Target, a PqqD family protein from Brevundimonas (possibly a single domain of it): MNVSETFVADPEVVASEVDGGAALLDLRSSQYYGLNPVGAFVWDQIQTPKTLDALASAVADAFDVGVSDCRADIARLLEDFASAGVVQRHA

Starting design, an 87-residue minibinder: QNVSDSFFFPINSYPLIIKILLAIIEKLNYDLEQERDEERRRKIRRKIRIGAEILSEAKENLGSDDESSFEEFLEKFKDFILELLKQ

The predicted pose of the binder on its target:
């Protein structure tokens, strides 16, 4: 994952806010996913294209943690989104 | 196993769907308490009623391992999620 790469939610994935998280439905595959509160926050951020560093900074601010404490978790989350096909990535 | 450590996970079991439905219904009840417009209140109550029916079905199937019944149930859950997204 390079530093300028951006991630954005695939428009064919719909989300519903649930208390403490979100539910995602991929209209193409009929796959259903859950997100915890941090995951749901990241999903909300990537409704517009974002880099890993921008997302890590946003999570750090929103959840009052250090950027170095969450960056790897957010990178893994973005790779999991990409593997599930729910995001578009652009170099 | 600590499910709260998972940021992103497939929805693939009745217990998980029950947890999600309970959270949705709780939010809808809160929205109903805050809403004063009669038409919007009626729409929220309808969503609560549908959610409760789906929740009851999930609870009746708890402990079942019949995959085809689960997939049929998931279509009802999908329809409910799509209905929640309508303005």
């Amino acid at each position: 994952m390079n530093v300028s790469e951006t991630f954005v939610a695939d428009p064919e994935v719909v989300a519903s806010e649930v208390d403490g998280g979100a539910a995602l439905l991929d209209l193409r595959s009929s796959q259903y996913y859950g997100l915890n509160p941090v995951g749901a926050f990241v999903w909300d951020q990537i409704q517009t294209p974002k880099t890993l560093d921008a997302l890590a900074s946003a999570v750090a601010d929103a959840f009052d943690v250090g950027v170095s404490d969450c960056r790897a978790d957010i990178a893994r989350l973005l790779e999991d989104f990409a593997s599930a096909g729910v995001v578009q990535r652009h170099a | 196993q600590n499910v709260s450590d998972s940021f992103f996970f497939p929805i693939n079991s009745y217990p998980l769907i029950i947890k999600i439905l309970l959270a949705i219904i709780e939010k809808l009840n809160y929205d109903l308490e805050q809403e004063r417009d009669e038409e919007r209140r009626r729409k929220i109550r309808r969503k609560i009623r549908i959610g409760a029916e789906i929740l009851s079905e999930a609870k009746e199937n708890l402990g079942s391992d019949d995959e085809s019944s689960f997939e049929e149930f998931l279509e009802k859950f999908k329809d409910f999620i799509l209905e929640l997204l309508k303005q």

The target site spanned the strands and loops from Val14 to Asn36, with a neighbouring helical surface that included Leu77, Asp80, Phe81 and Ala84. All structures and changes in binding described here were computed, not measured. Every swap was made in the binder, on the best design so far.

## Variant 1

The Phe9Leu, Glu75Arg and Leu85Met variant showed reduced predicted binding. The swaps removed an aromatic ring from the binder's strand and, in its third helix, reversed a charge and introduced a more flexible side chain. Neither this variant nor the starting design could be placed reliably on the target, so contacts offered no explanation. The starting design was kept.

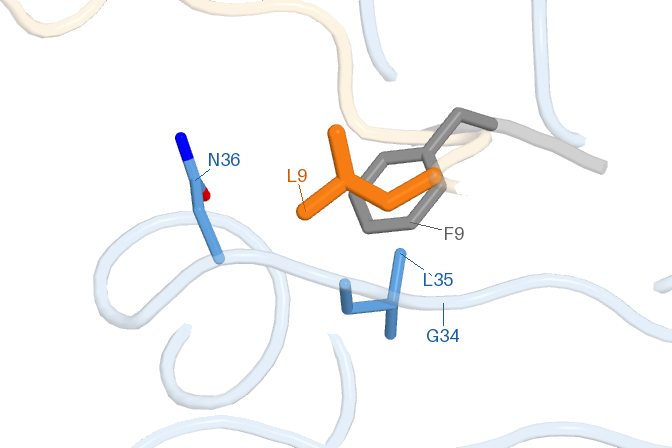
Phe9Leu near target Gly34, Leu35 and Asn36, with the old side chain in gray, the new one in orange and target residues in blue. Dashes in these pictures mark polar contacts in a single prediction; the discussion ignores those that don't recur across predictions.

## Variant 2

According to the prediction, the Lys27Asn variant bound about as well as the starting design. Removing this positive charge from the first helix left the binding mode unresolved, and the swap was not adopted.

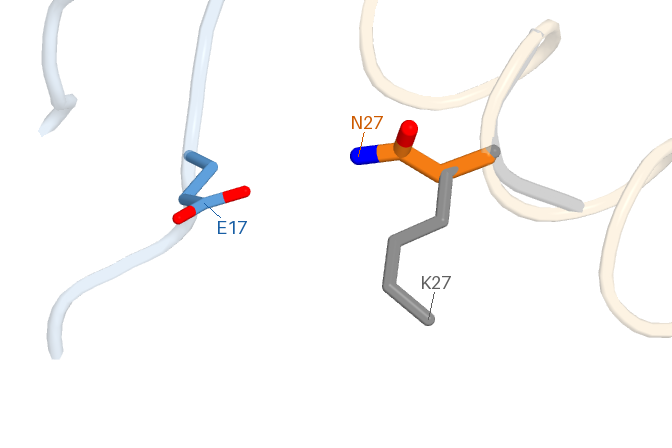
Lys27Asn near target Glu17, with the old binder laid onto the new pose.

## Variant 3

The computed verdict on Phe7Pro with Phe77Ile was beneficial, and a well-defined complex emerged. Pro7, in the loop preceding the binder's strand, formed a main-chain hydrogen bond with target Asn36 and rested against target Leu77. Ile77, in the third helix, only grazed target Tyr32. Proline may have stiffened the loop in a shape suited to strand pairing, although neither swap was tested alone. Both were carried forward.

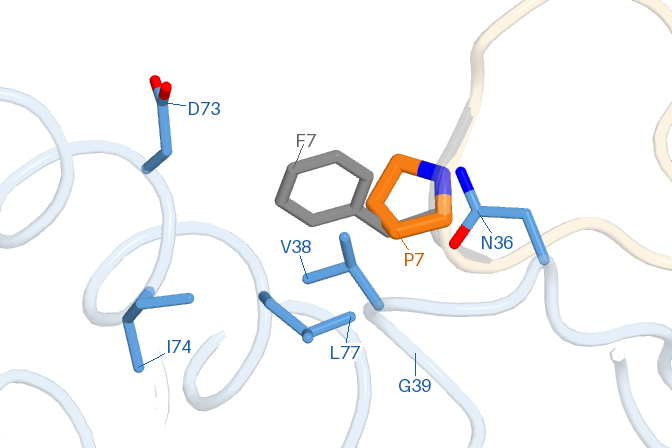
Phe7Pro with target Asn36, Val38, Gly39 and Leu77.

## Variant 4

The Phe8Leu, Ala23Val and Leu82Tyr variant showed greatly reduced predicted binding and was discarded. Phe8, on the strand, had nestled among target Tyr33, Leu35, Leu77, Asp80, Phe81 and Ala84. Helical residues Ala23 and Leu82 had lain against target Val18 and Leu27, respectively. The variant had no dependable placement. Losing the ring from that largely hydrophobic pocket was a plausible cause, but the other swaps could also have contributed.

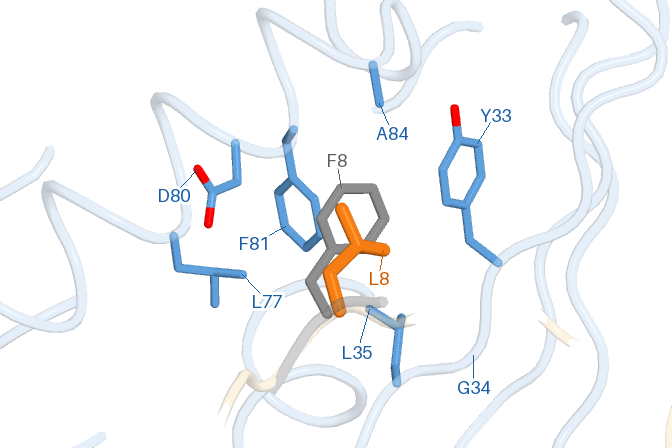
Phe8Leu among target Tyr33, Leu35, Leu77, Asp80, Phe81 and Ala84.

## Variant 5

The Ala23Tyr variant was predicted to bind worse than the best design so far and was dropped. Alanine's methyl group had met target Val18, whereas tyrosine left the binder's position uncertain. A broad, rigid ring may have fitted poorly where the first helix approached the target.

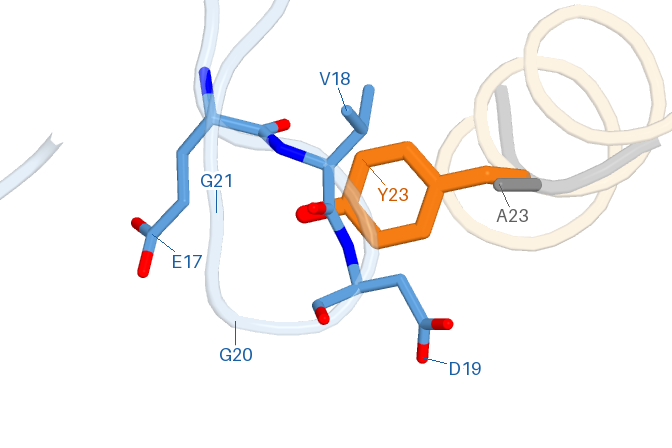
Ala23Tyr near target Glu17, Val18 and Asp19, with the variant laid onto the earlier design's pose.

## Variant 6

Phe8Leu, Ile11Gln and Ile20Leu together proved strongly detrimental in the model and were rejected. Ile11, just beyond the strand, had paired its backbone with target Tyr32 and covered Tyr32, Tyr33 and Gly34. Ile20, in the first helix, had contacted target Ala23. No clear binding mode survived. Glutamine's polarity may have compounded the loss of the Phe8 ring, but the effects could not be separated.

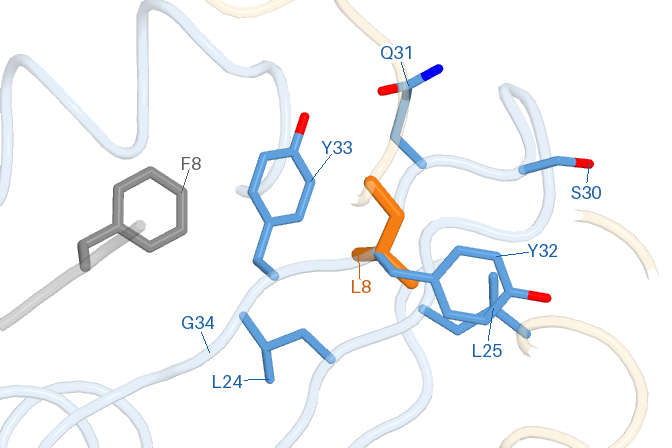
Phe8Leu with target Tyr32, Tyr33, Gly34 and nearby residues, the variant laid onto the earlier design's pose.

## Variant 7

The Phe8Trp variant showed a large fall in predicted binding and was not kept. Although tryptophan preserved aromatic character, the binder could no longer be positioned reliably. The pocket lined by target Tyr33, Leu35 and Phe81 probably could not accommodate the larger ring system.

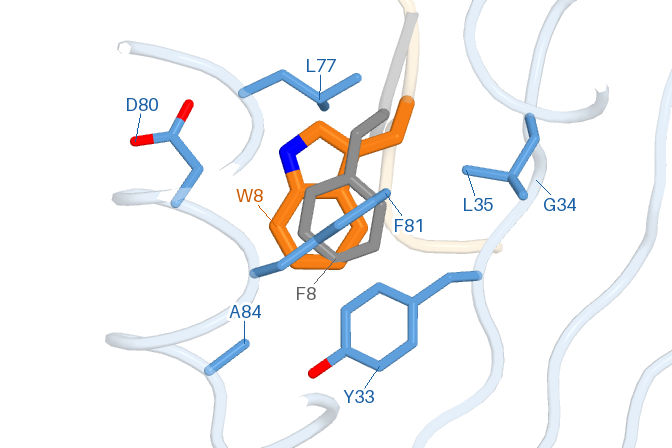
Phe8Trp among target Tyr33, Leu35, Leu77, Asp80, Phe81 and Ala84.

## Variant 8

According to the prediction, the Pro7Asn, Pro10Tyr and Ile11Glu variant bound far worse than the best design so far, which was retained. Pro7 and Ile11 had bonded to the target backbone at either end of the strand, and Pro10 had brushed target Tyr32 and Tyr33. The complex became ill-defined. Removing both prolines may have loosened the segment, while glutamate put a charge where a hydrophobic side chain had met aromatic residues.

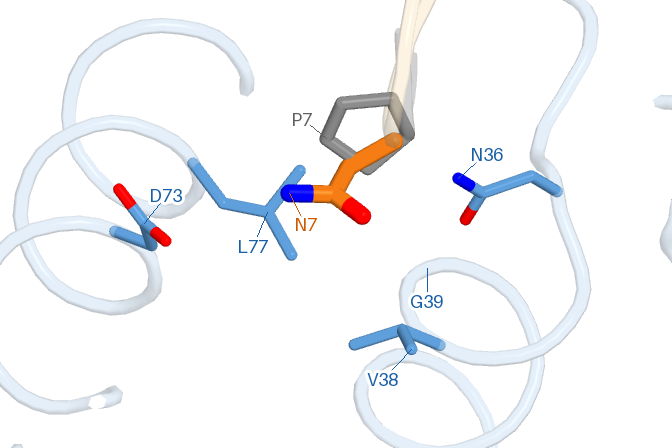
Pro7Asn with target Asn36, Val38, Gly39 and Leu77.

## Variant 9

The computed effect of Lys27Glu with Lys78Tyr was detrimental, and the pair was set aside. Lys27 had made no persistent contact. Lys78, in the third helix, had lain along target Leu27 and Ser30, hydrogen bonding to Ser30 and the Leu27 backbone. The variant's placement was uncertain. Tyrosine perhaps could not reproduce lysine's flexible reach, though the charge reversal might also have mattered.

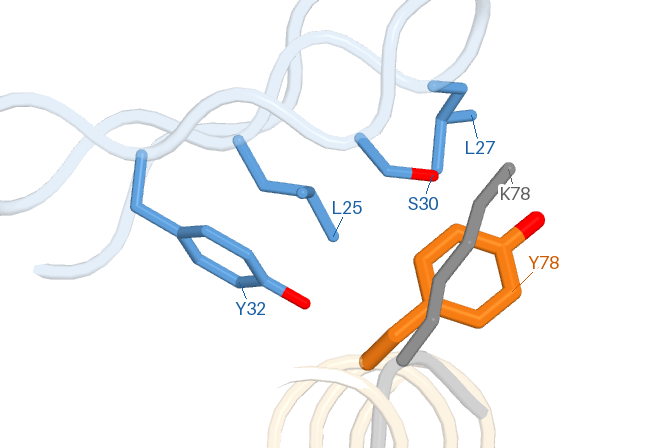
Lys78Tyr with target Leu25, Leu27, Ser30 and Tyr32.

## Variant 10

The Phe8Ala variant showed sharply reduced predicted binding and was discarded. It too lacked a settled binding mode, presumably because a methyl group left the pocket mostly empty. Together with Phe8Trp, this suggested a need for a side chain close to phenylalanine in size and shape.

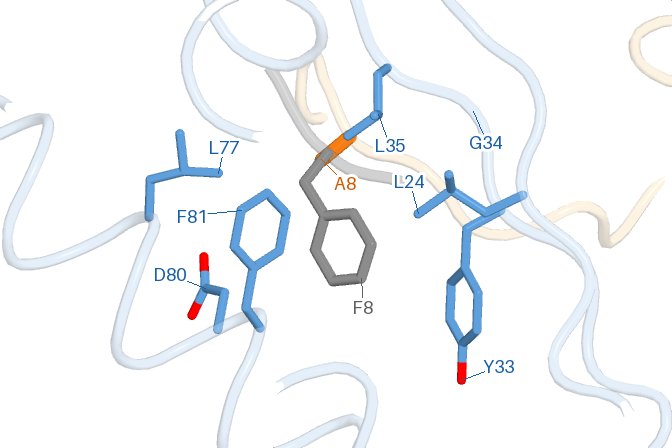
Phe8Ala near target Tyr33, Leu35, Leu77 and Phe81, with the variant laid onto the earlier design's pose.

## Variant 11

The Lys78Arg variant was expected to bind worse than the best design so far and was not adopted. Arginine still touched target Ser30 but lost lysine's hydrogen bonds and its contact with target Leu27. Binder Leu82 also left Leu27, while binder Ile77 settled against target Tyr32. Positive charge alone therefore seemed insufficient, and the geometry of lysine's compact amino group probably mattered.

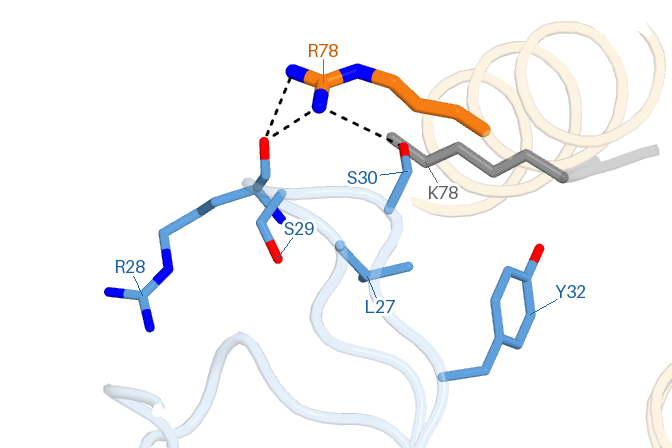
Lys78Arg with target Leu27, Arg28, Ser30 and Tyr32.

## Variant 12

Lys27Phe with Leu74Val was judged detrimental to predicted binding, and neither was kept. Phe27 gained only a glancing contact with target Glu17. In the third helix, Val74 contacted target Ser30 and Tyr32 but lacked the backbone hydrogen bond that Leu74 had made to Tyr32. That loss, or valine's lower helix propensity, may have contributed.

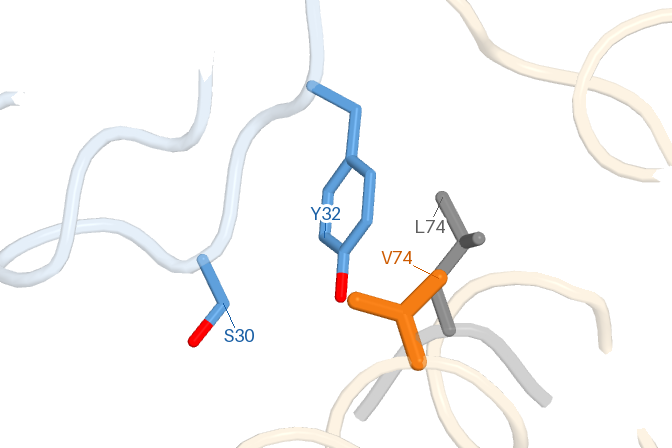
Leu74Val with target Ser30 and Tyr32.

## Variant 13

The Asn2Phe, Phe9Tyr and Leu74Lys variant showed improved predicted binding. Lys74 preserved leucine's interactions with target Tyr32 and added a hydrogen bond to target Gln31. Tyr9 kept the backbone pairing with target Gly34 and the packing against Gly34 and Leu35. Phe2 brought the previously unengaged second position lightly against target Asp19, while binder Ser6 lost a backbone hydrogen bond to target Asn36. Lysine's hydrocarbon stem and polar tip offered a plausible explanation, but its contribution was not isolated. All three swaps were carried forward.

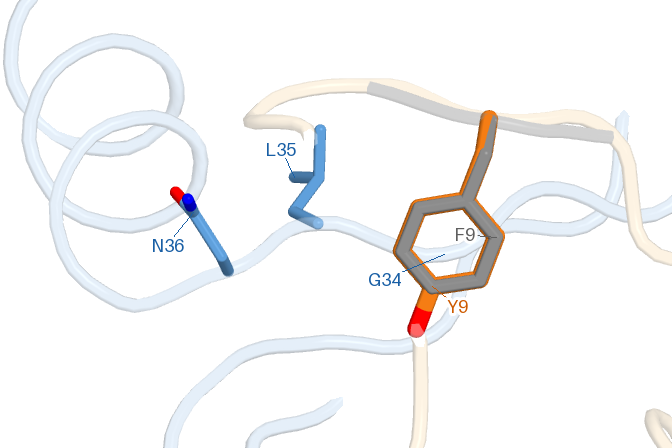
Phe9Tyr with target Gly34, Leu35 and Asn36.

## Variant 14

According to the prediction, the Ala23Arg and Lys78Ser variant bound worse than the best design so far, so it was dropped. Arg23 exchanged faint contacts with target Val18 and Asp19 for a salt bridge to Glu17. Ser78 hydrogen bonded to target Ser30 and Tyr32 but no longer to the Leu27 backbone. Elsewhere, binder Lys19 formed a salt bridge with target Asp19, Phe2 reached target Val38, and Tyr9 left target Leu35. The new charge pairs apparently did not offset the losses.

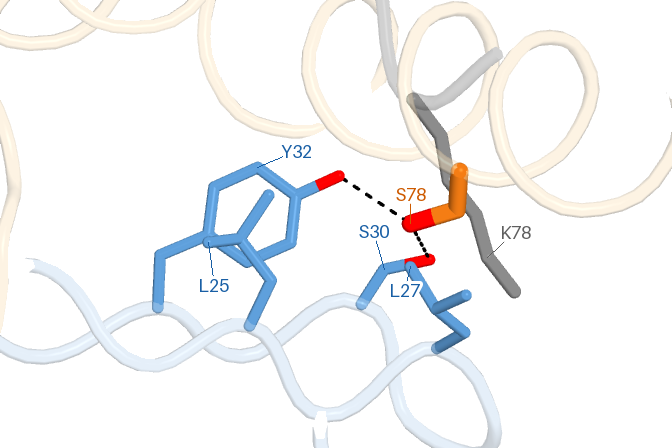
Lys78Ser with target Leu25, Leu27, Ser30 and Tyr32.

## Variant 15

The computed verdict on Ile81Val was beneficial, and the swap was retained. Isoleucine in the third helix had contacted target Tyr32, whereas valine reached both Tyr32 and Leu25. Trimming the side chain may have let the helix sit more snugly on this hydrophobic patch.

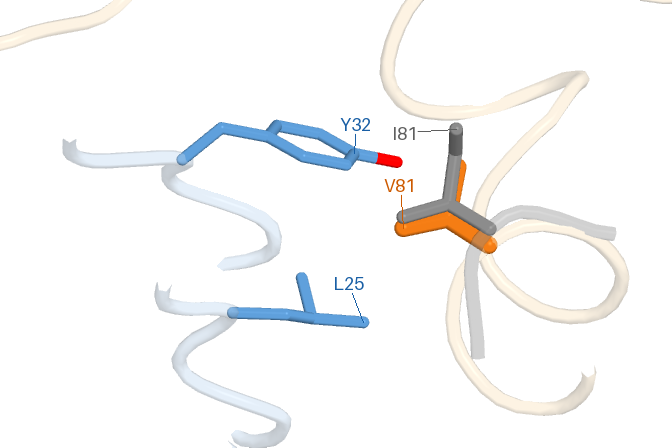
Ile81Val with target Leu25 and Tyr32.

## Variant 16

The Ile24Val, Glu71Lys and Leu82Val variant showed weaker predicted binding and was rejected. Val24 rested on target Val18, which isoleucine had only skimmed, and Lys71 lost glutamate's marginal contact with target Gln31. Leu82 had packed against target Val14 and Leu27, but Val82 merely brushed Leu25 and Leu27. Shortening probably cost useful hydrophobic contact here, although that swap was not tested alone.

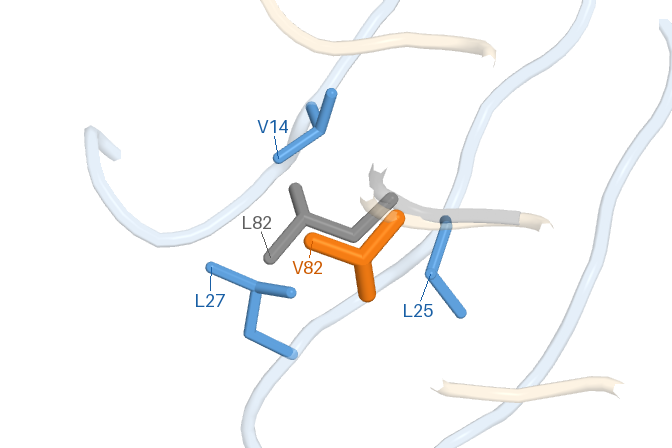
Leu82Val with target Val14, Leu25 and Leu27.

## Variant 17

The Ile17Phe variant was predicted to bind better than the best design so far and replaced it. Isoleucine in the first helix had no lasting target contact, but phenylalanine reached target Tyr32. Binder Glu71 also gained a hydrogen bond to target Gln31. The longer aromatic side chain probably filled a gap beside the tyrosine ring.

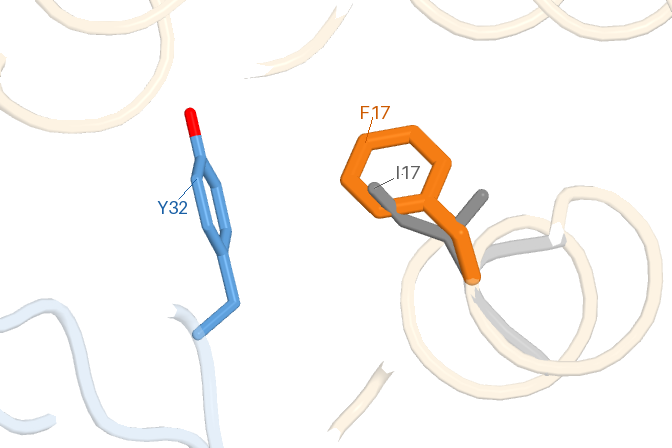
Ile17Phe with target Tyr32.

## Variant 18

Ser6Leu with Glu26Lys was inconsequential for predicted binding and was not adopted. Loop position 6 hydrogen bonded to target Asn36 through its backbone with either side chain. Lys26, in the first helix, came only into fleeting contact with target Asp19, apparently too little for the opposite charges to help.

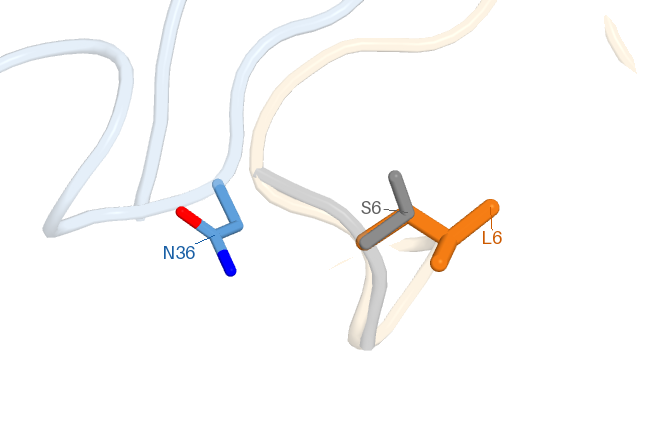
Ser6Leu with target Asn36.

## Variant 19

The Lys27Asn, Glu38Arg and Ile54Leu variant showed much poorer predicted binding and was discarded. Position 27 skimmed target Glu17 and Val18 as before, and the two second-helix positions remained out of steady contact. Binder Phe2 lost its hold on target Val18, Gly20 and Gly21, while binder Ile20 gained contact with Val18, and Ile77 and Lys78 with target Tyr32. Contacts at the swapped positions did not explain so large a decline.

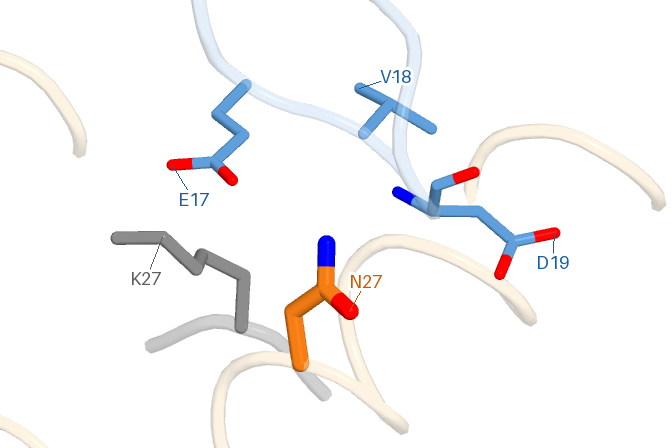
Lys27Asn near target Glu17, Val18 and Asp19.

## Resulting design and target preferences

The overall best was variant 17, which carried Asn2Phe, Phe7Pro, Phe9Tyr, Ile17Phe, Leu74Lys, Phe77Ile and Ile81Val. It had a confidently modelled interface and was predicted to bind far better than the starting design.

Final sequence: QFVSDSPFYPINSYPLFIKILLAIIEKLNYDLEQERDEERRRKIRRKIRIGAEILSEAKENLGSDDESSFEEFKEKIKDFVLELLKQ

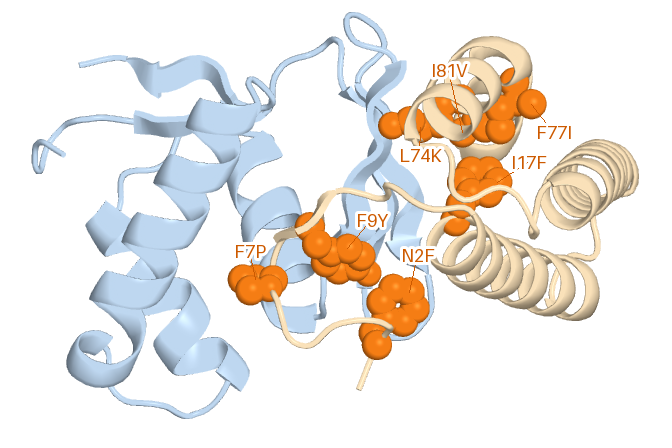
The whole final complex, with the target in pale blue, the binder in pale orange and side chains differing from the start as orange spheres.

The predictions favored a short binder strand paired with the target backbone, with Pro7, Tyr9 and Ile11 bonded to target Asn36, Gly34 and Tyr32. Phe8 anchored this segment in the pocket around target Tyr33, Leu35, Leu77 and Phe81. Target Tyr32 formed a second focus, best served by aromatic Phe17, small hydrophobic Val81 and the stem of Lys74. The polar edge at target Ser30 and Gln31 suited hydrogen-bonding side chains, supplied by Glu71, Lys74, Glu75 and especially Lys78, which also reached the target Leu27 backbone. Hydrophobic residues completed the rim, with Leu82 on target Val14 and Leu27, and Phe2, Ala23 and Ile24 around target Val18.

The clearest changes to avoid in these models were enlarging or shrinking Phe8, placing tyrosine at position 23 and replacing Lys78, even with arginine. Combined swaps also argued, less directly, against polar side chains at position 11, removing the prolines at 7 and 10, and shortening Leu82.